Editing a nanobody against a halobacterial transcriptional regulator

The target was a transcriptional regulator from Halobacteria, possibly a single domain of the protein.

Target sequence: MANEKERNPNRNEDTGQYSAGYTPDDALDALRELGGTAGTAEVGEQMGCARRTAYNKLKELYETNRIDSREVGSSRLWMLIDDKE

Starting nanobody, numbered sequentially like the target: QVQLVESGGGLVQAGGSLRLSCAASGSISSIYVMGWYRQAPGKERELVAAILSGSGTTYYADSVKGRFTISRDNAKNTVYLQMNSLKPEDTAVYYCAALVRRPRYDYWGQGTQVTVSS

Structure prediction before any mutation:
Amino acid sequence: MANEKERNPNRNEDTGQYSAGYTPDDALDALRELGGTAGTAEVGEQMGCARRTAYNKLKELYETNRIDSREVGSSRLWMLIDDKE
Amino acid sequence: QVQLVESGGGLVQAGGSLRLSCAASGSISSIYVMGWYRQAPGKERELVAAILSGSGTTYYADSVKGRFTISRDNAKNTVYLQMNSLKPEDTAVYYCAALVRRPRYDYWGQGTQVTVSS
Repeated sequence: MANEKERNPNRNEDTGQYSAGYTPDDALDALRELGGTAGTAEVGEQMGCARRTAYNKLKELYETNRIDSREVGSSRLWMLIDDKE
Repeated sequence: QVQLVESGGGLVQAGGSLRLSCAASGSISSIYVMGWYRQAPGKERELVAAILSGSGTTYYADSVKGRFTISRDNAKNTVYLQMNSLKPEDTAVYYCAALVRRPRYDYWGQGTQVTVSS
């Protein structure tokens, strides 16, 4: 059973599941739930993971052109790509 | 095209308050951040506060945290900057900004002067 229904983000977190327990799609889902644009820390909170883990998944999405990114002040923002039909 | 109209600047004594307004019009559906930047003489323009259009999450420069509050009225497409406990160091021209997605482009208002005197 998947930790109730999800990966061990709901657990005590010492098991070494950080990057292996999360996927880029988990970060993408978090972005959607946050309204389409969010900072790394907010994505991490939504995913239930460390900021570094969220950053790695967001960076992977960015590098494969699935999301966009920019700096605003000292914050890195990640954002869903608008449709381009 | 996005048009931004700022208002609310002026002269105020230290410890006082001002509220800035920025009304957005035009092609506003693609705005993902609205915010306030400021530029003091001889300094670079810096972020003061920003608000995300989707989640409403806010960001603040460290120098204004606890004193300034950004908020948004979606019905009027207007953002506000409530500036409390003003200090002379807050003296600057304040610019409203709207950041849009595709094409990525930043729109700026004309600026409004805030002057804080002792």

Nothing here was measured: every structure and every effect on binding was predicted.

My read on L99K with R101I was a predicted loss in affinity. In the parent sequence, the best design so far, these CDR3 residues lay at the fringe of the interface, L99 grazing target R70 and R101 grazing target L80 and D82. A lysine near R70 may have been repelled, but the mutant had no reliable bound structure in which to check this. Neither edit was kept.

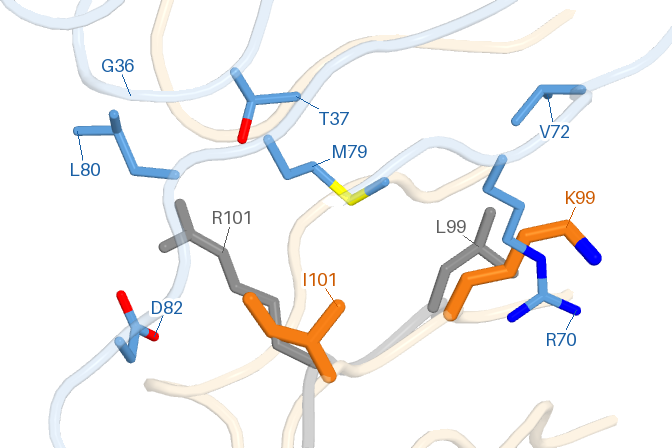
R101I and L99K near target R70, L80 and D82, with old side chains in gray, new ones in orange and target residues in blue. Only one of the repeated predictions is pictured each time, with dashes for its possible hydrogen bonds; the text counts only contacts that most of the models share.

In mutant L52D/G54S/R101K/D106L, predicted target binding was greatly diminished. L52 in CDR2 had rested against target T37, and D106 in CDR3 had formed a salt bridge with target R70. The edits put a charge at a packing site and removed one from an ion pair. Either could have been costly, and the model found no convincing placement for the binder.

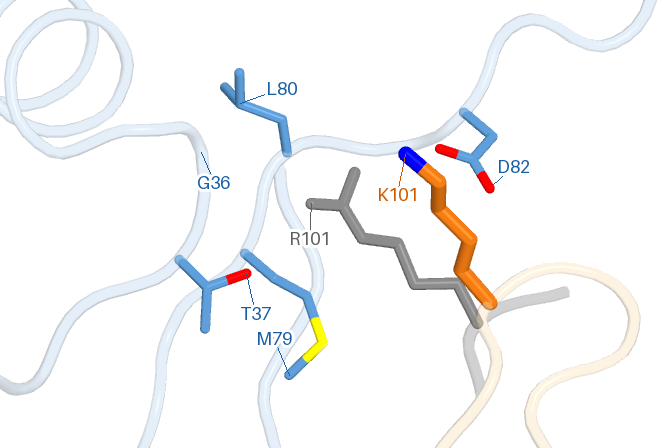
R101K, overlaid on the parent's pose, near target L80 and D82.

G54S with D106V was predicted to weaken binding sharply. G54 in CDR2 had no regular partner on the target, whereas valine at 106 could not replace the carboxylate that paired with target R70. That made D106V the likelier cause, although the uncertain pose left room for an effect of serine on the loop's shape.

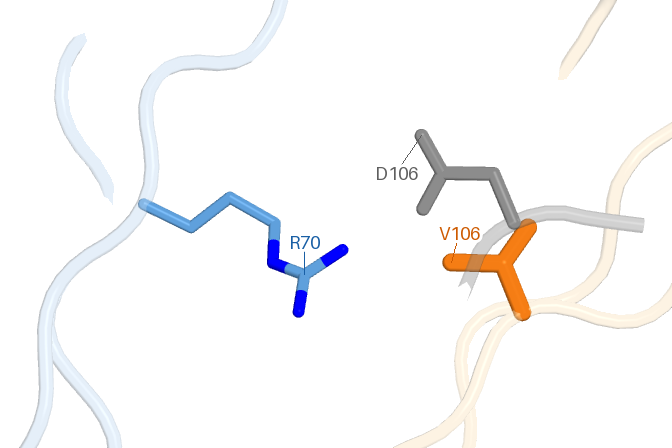
D106V beside target R70.

I flagged L52Y/G54D/T57L/R101K as probably far looser than the parent sequence. Binder L52 had lain against target T37, and binder T57 against target E42. Tyrosine may have crowded the first site, and leucine offered nothing polar to the glutamate at the second. No dependable complex emerged to test either idea.

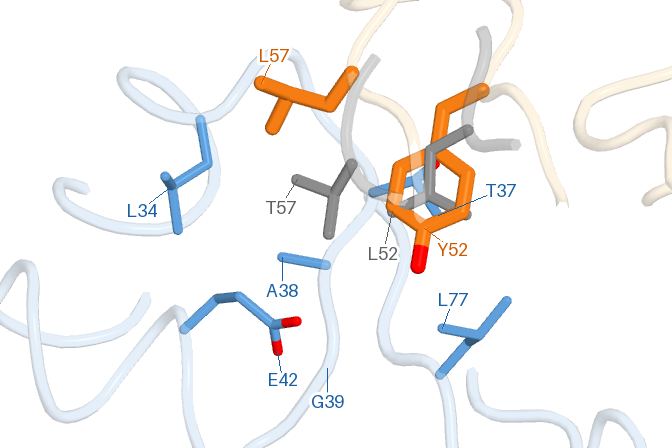
L52Y and T57L near target T37 and E42.

Had the binder taken on Y32L/L52D/S55T/R101G, the expected result would have been a large loss of binding. Y32 in CDR1 had packed against target M79, whose flexible, sulfur-containing side chain sits well against aromatic rings. This mutant gave up both that ring and the leucine beside target T37, and its position on the target was unresolved.

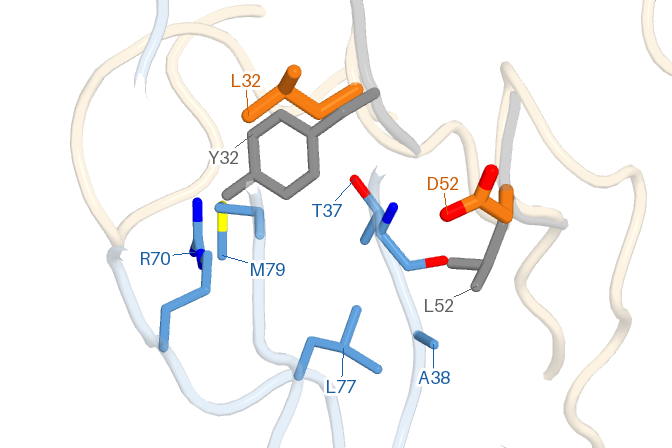
L52D and Y32L, overlaid on the parent's pose, near target T37 and M79.

The L52V/D106S variant probably bound the target much worse. Valine has less reach toward target T37 than leucine, and serine, though polar, cannot form a salt bridge with target R70. With no trustworthy pose, the two effects could not be separated.

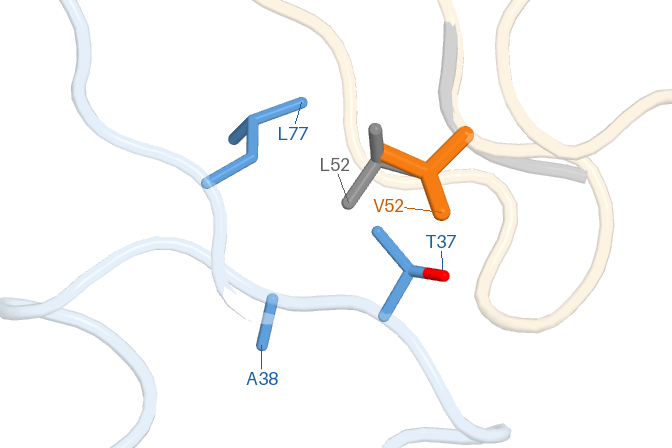
L52V, overlaid on the parent's pose, near target T37 and L77.

For V33I/L52F/L99R/R101Y, my read was a steep drop in predicted affinity. Binder V33 had only brushed target L77. The mutant added bulk there and beside target T37, and it placed an arginine near target R70. Crowding and charge repulsion were both plausible, but the model could not settle on a complex.

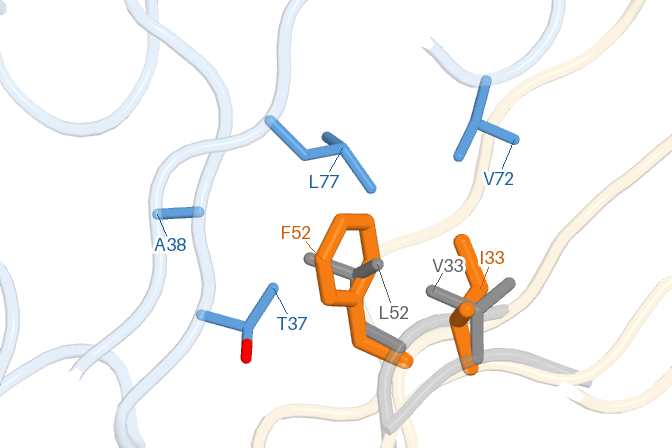
L52F and V33I, overlaid on the parent's pose, near target T37 and L77.

Mutant L52E/G54Y/L99E/R104Y had much diminished predicted binding. R104 in CDR3 had formed a salt bridge with target D68, which tyrosine could not maintain. Glutamate at 99 might in principle have paired with target R70, but any such benefit was hidden among the other changes, and no credible pose was found.

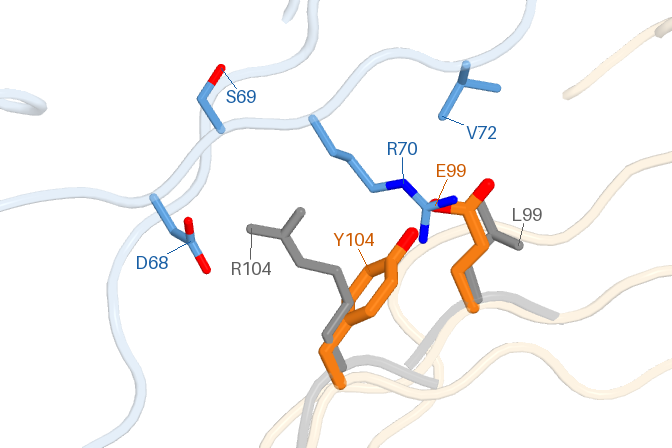
R104Y and L99E, overlaid on the parent's pose, near target D68 and R70.

Y32R with L99Q was computed to weaken binding severely. Polar side chains replaced the ring against target M79 and the leucine near target R70. Losing both nonpolar surfaces together may have been too much, though without a reliable structure neither edit could be judged alone.

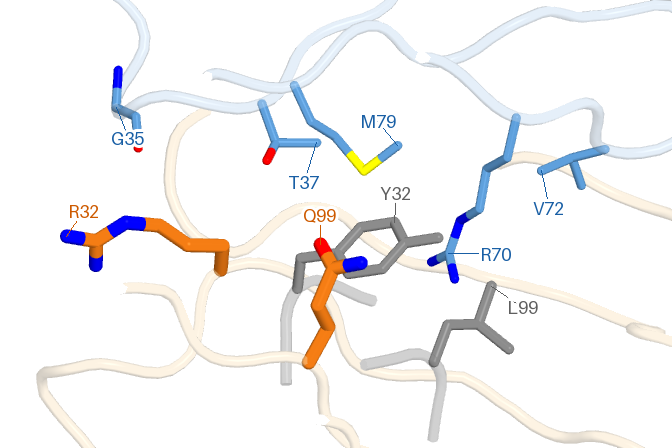
Y32R and L99Q near target M79 and R70.

I marked S55I/Y59S/R101F/R104Y as probably looser than the parent sequence. Y59 in CDR2 had hydrogen-bonded to target E42 and the backbone of target G39 while packing against target S75 and L77. Serine kept a hydroxyl but lacked the ring that carried it across the gap. The salt bridge to target D68 was also forfeited, and the binder's placement became uncertain.

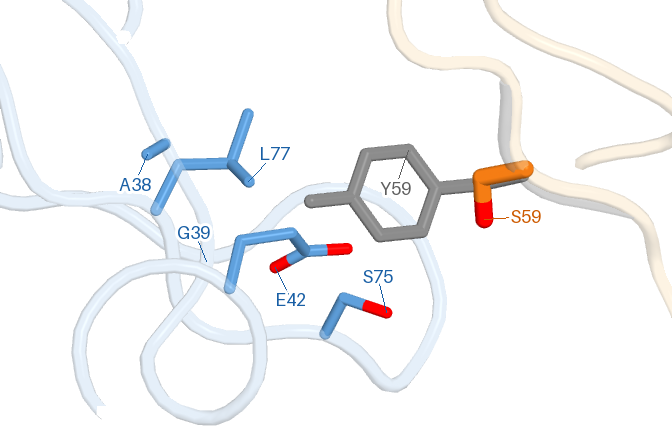
Y59S, overlaid on the parent's pose, near target G39, E42, S75 and L77.

Adopting G54A/S55A/L99I/R102F would have brought a predicted loss of binding. Binder G54 and S55 had no consistent target contacts, while L99 and R102 only skimmed target R70 and D82, respectively. These faint contacts did not explain the result, and the mutant gave no firm pose.

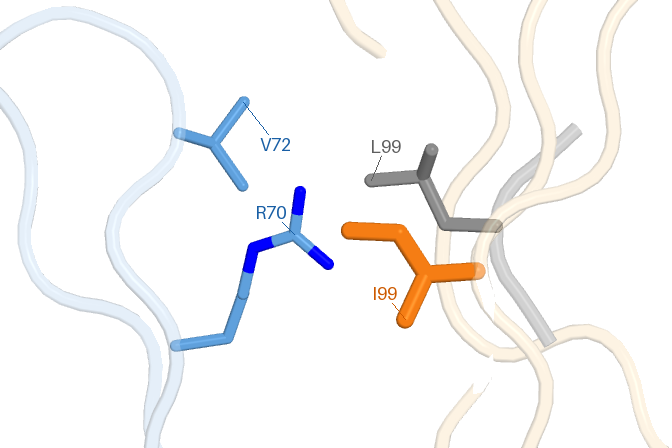
L99I near target R70 and V72.

The Y32D/D106G variant was expected to bind far worse. Aspartate was a poor chemical match for target M79, and glycine left no side chain to meet target R70. The bound arrangement was unclear, but this was another heavy loss accompanying removal of binder D106.

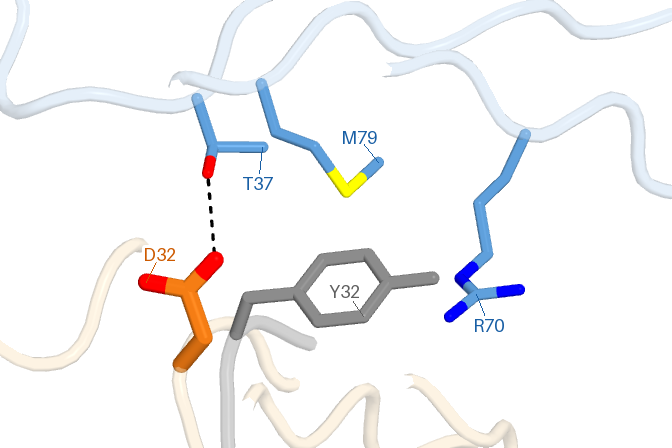
Y32D near target T37, R70 and M79.

My reading of Y32Q with D106Y was a large predicted loss in affinity. The ring against target M79 was gone, and tyrosine at 106 supplied no negative charge for target R70. No reliable pose resulted. Leucine, valine, serine, glycine and tyrosine had now all fared badly at 106, suggesting that the charge mattered, although none was tested alone.

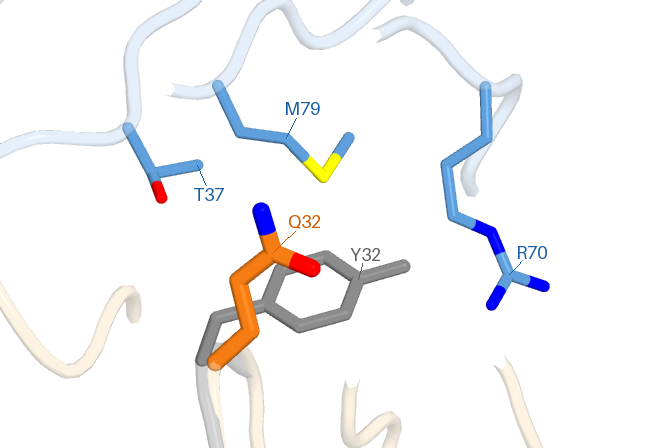
Y32Q, overlaid on the parent's pose, near target R70 and M79.

In mutant Y32D/L52E/L99Y/R101G, modelled binding was diminished. Acidic residues replaced those packed against target M79 and T37, and burying their charges could have been unfavorable. The complex was too uncertain to show what tyrosine did at 99, so the starting design remained the parent sequence.

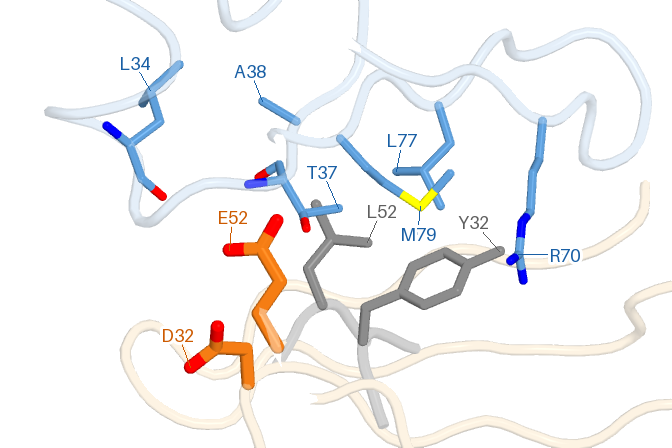
L52E and Y32D near target T37 and M79.

L99Y with R104M was predicted to strengthen binding. Where leucine had only grazed target R70, Y99 packed against both R70 and target V72. M104 gave up the salt bridge to target D68 and lay against target M79 instead, while binder S55 gained a hydrogen bond to target E42. Better packing on the target's strands apparently outweighed the lost ion pair, though the credit belonged to the two edits jointly. Both were carried into the new parent sequence.

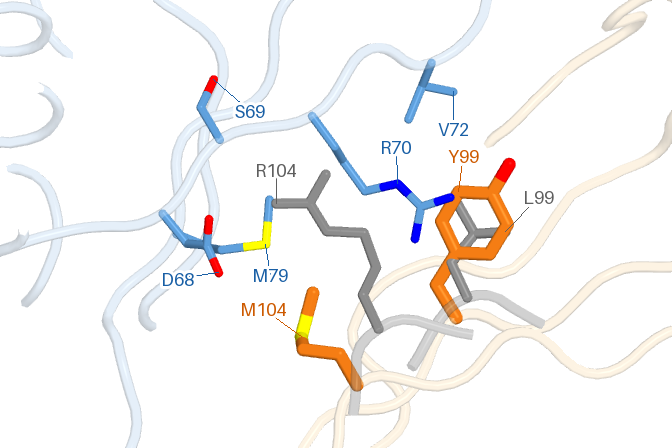
R104M and L99Y near target D68, R70, V72 and M79.

I flagged Y32R/G54R/Y99I/V100T as probably tighter than that parent. Binder Y32 had been packing against target T37, R70 and M79 and hydrogen-bonding to R70. R32 kept the M79 contact, hydrogen-bonded to target T37 and the backbones of target G36 and L80, and formed a salt bridge with target D83. Arginine suits such a site because its long stem can pack while its charged tip reaches polar groups. I99 lay against target R70 and M79, R54 just reached target E85, and T100 had no steady partner.

The pose also shifted. Binder Y59 gained packing on target G39 and E42 and a hydrogen bond to E42, while binder S55 and T57 lost their hydrogen bonds to E42 and framework L47 left target G73. Both R32 and I99 had appeared in losing mutants, so their value probably depended on the surrounding sequence. All four edits entered the parent sequence.

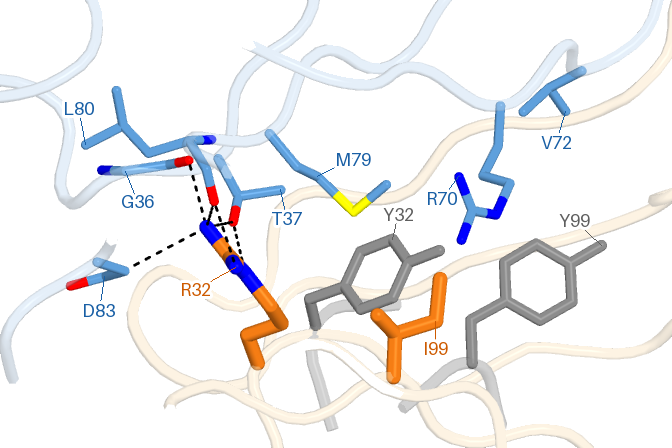
Y32R and Y99I near target G36, T37, R70, M79, L80 and D83.

Had the binder then taken on R32N/V33L/Y59R/R101I, the result would have been a major loss of predicted binding. The shorter N32 retained only the hydrogen bond to target T37, and L33 touched target L77 less than valine had. R59 still packed against target V72 and L77 but no longer engaged target G39 or E42. With I101, which lay against target L80, the salt bridge from R101 to target D83 disappeared too. The loss of so much polar bonding probably drove the decline, and the edits were discarded.

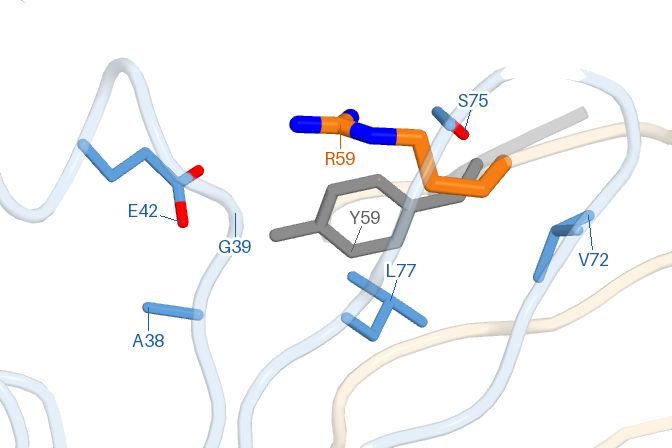
Y59R near target G39, E42, V72 and L77.

The V33S/R54Q/Y59F/R102E variant probably bound much worse. F59 kept the packing on target G39, V72 and L77 but lost the hydrogen bonds to G39 and E42, pointing to a role for the tyrosine hydroxyl. S33 lost contact with target L77, and Q54 merely brushed target G35. Reversing the charge at 102 traded a like-charge neighbor, target K84, for another, target D83. New hydrogen bonds from binder T57 to target E42 and from binder R101 to the backbone of target G35 evidently did not compensate.

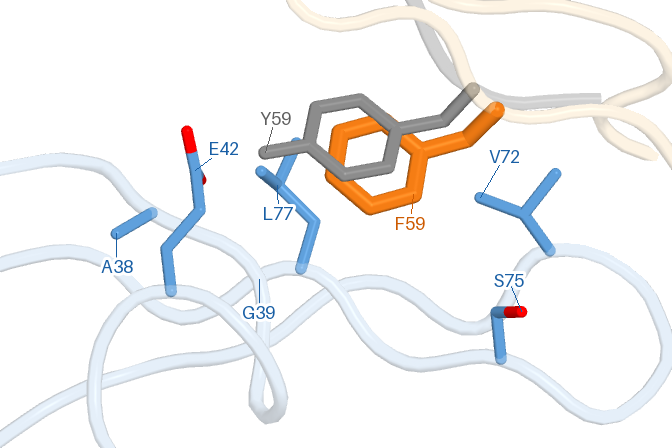
Y59F near target G39, E42, V72 and L77.

My read on Y59D with I99F was a large fall in predicted affinity. Aspartate removed the ring and brought a negative charge toward target E42, while phenylalanine changed the shape presented to target R70 and M79. The model gave no dependable pose. Since tyrosine had been accommodated at 99 in an earlier parent, Y59D seemed the likelier cause.

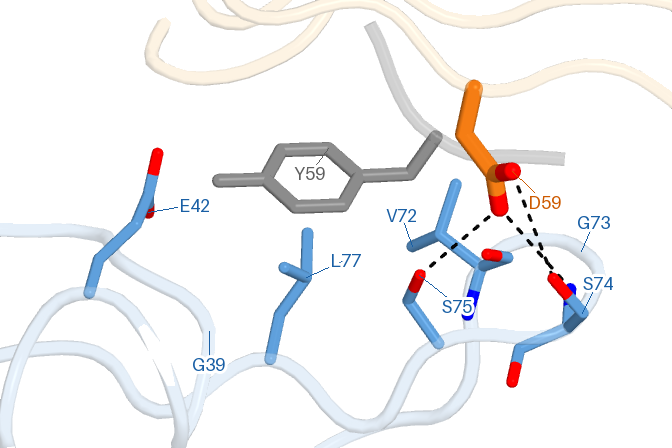
Y59D near target G39, E42, V72 and L77.

The best design overall carried Y32R, G54R, L99I, V100T and R104M. It was predicted to bind far better than the starting nanobody, with moderate confidence in its modelled interface.

Final sequence: QVQLVESGGGLVQAGGSLRLSCAASGSISSIRVMGWYRQAPGKERELVAAILSRSGTTYYADSVKGRFTISRDNAKNTVYLQMNSLKPEDTAVYYCAAITRRPMYDYWGQGTQVTVSS

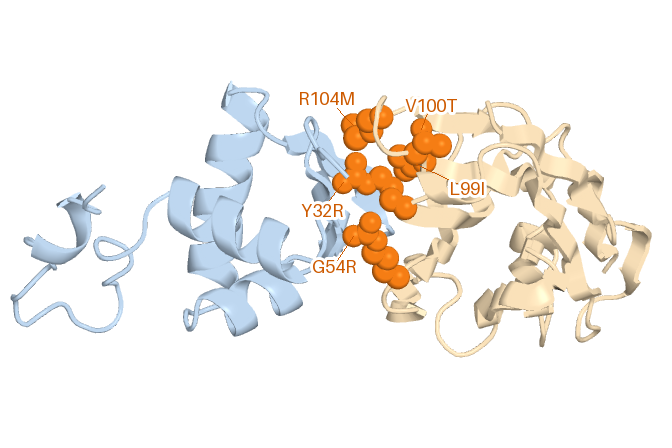
The whole final complex, with the target in pale blue, the binder in pale orange and side chains that differ from the start as orange spheres.

The predictions favored a binder that covered the target's strands with nonpolar side chains and secured the edges with polar bonds. Binder I99 and M104 packed around target M79, V33 and L52 met target L77, and L47 met target V72. Tyrosine was preferred at 59, with a ring for packing and a hydroxyl for target G39 and E42. Arginines at 32 and 101 suited target D83, and aspartate at 106 suited target R70, whereas the salt bridge to target D68 was dispensable.

The predictions argued against replacing binder L52, Y59, R101 or D106, and against short or acidic side chains at 32. Because every mutant combined edits, these preferences were best read as belonging to the whole arrangement, in which a side chain from a losing mutant could still fit well among different neighbors.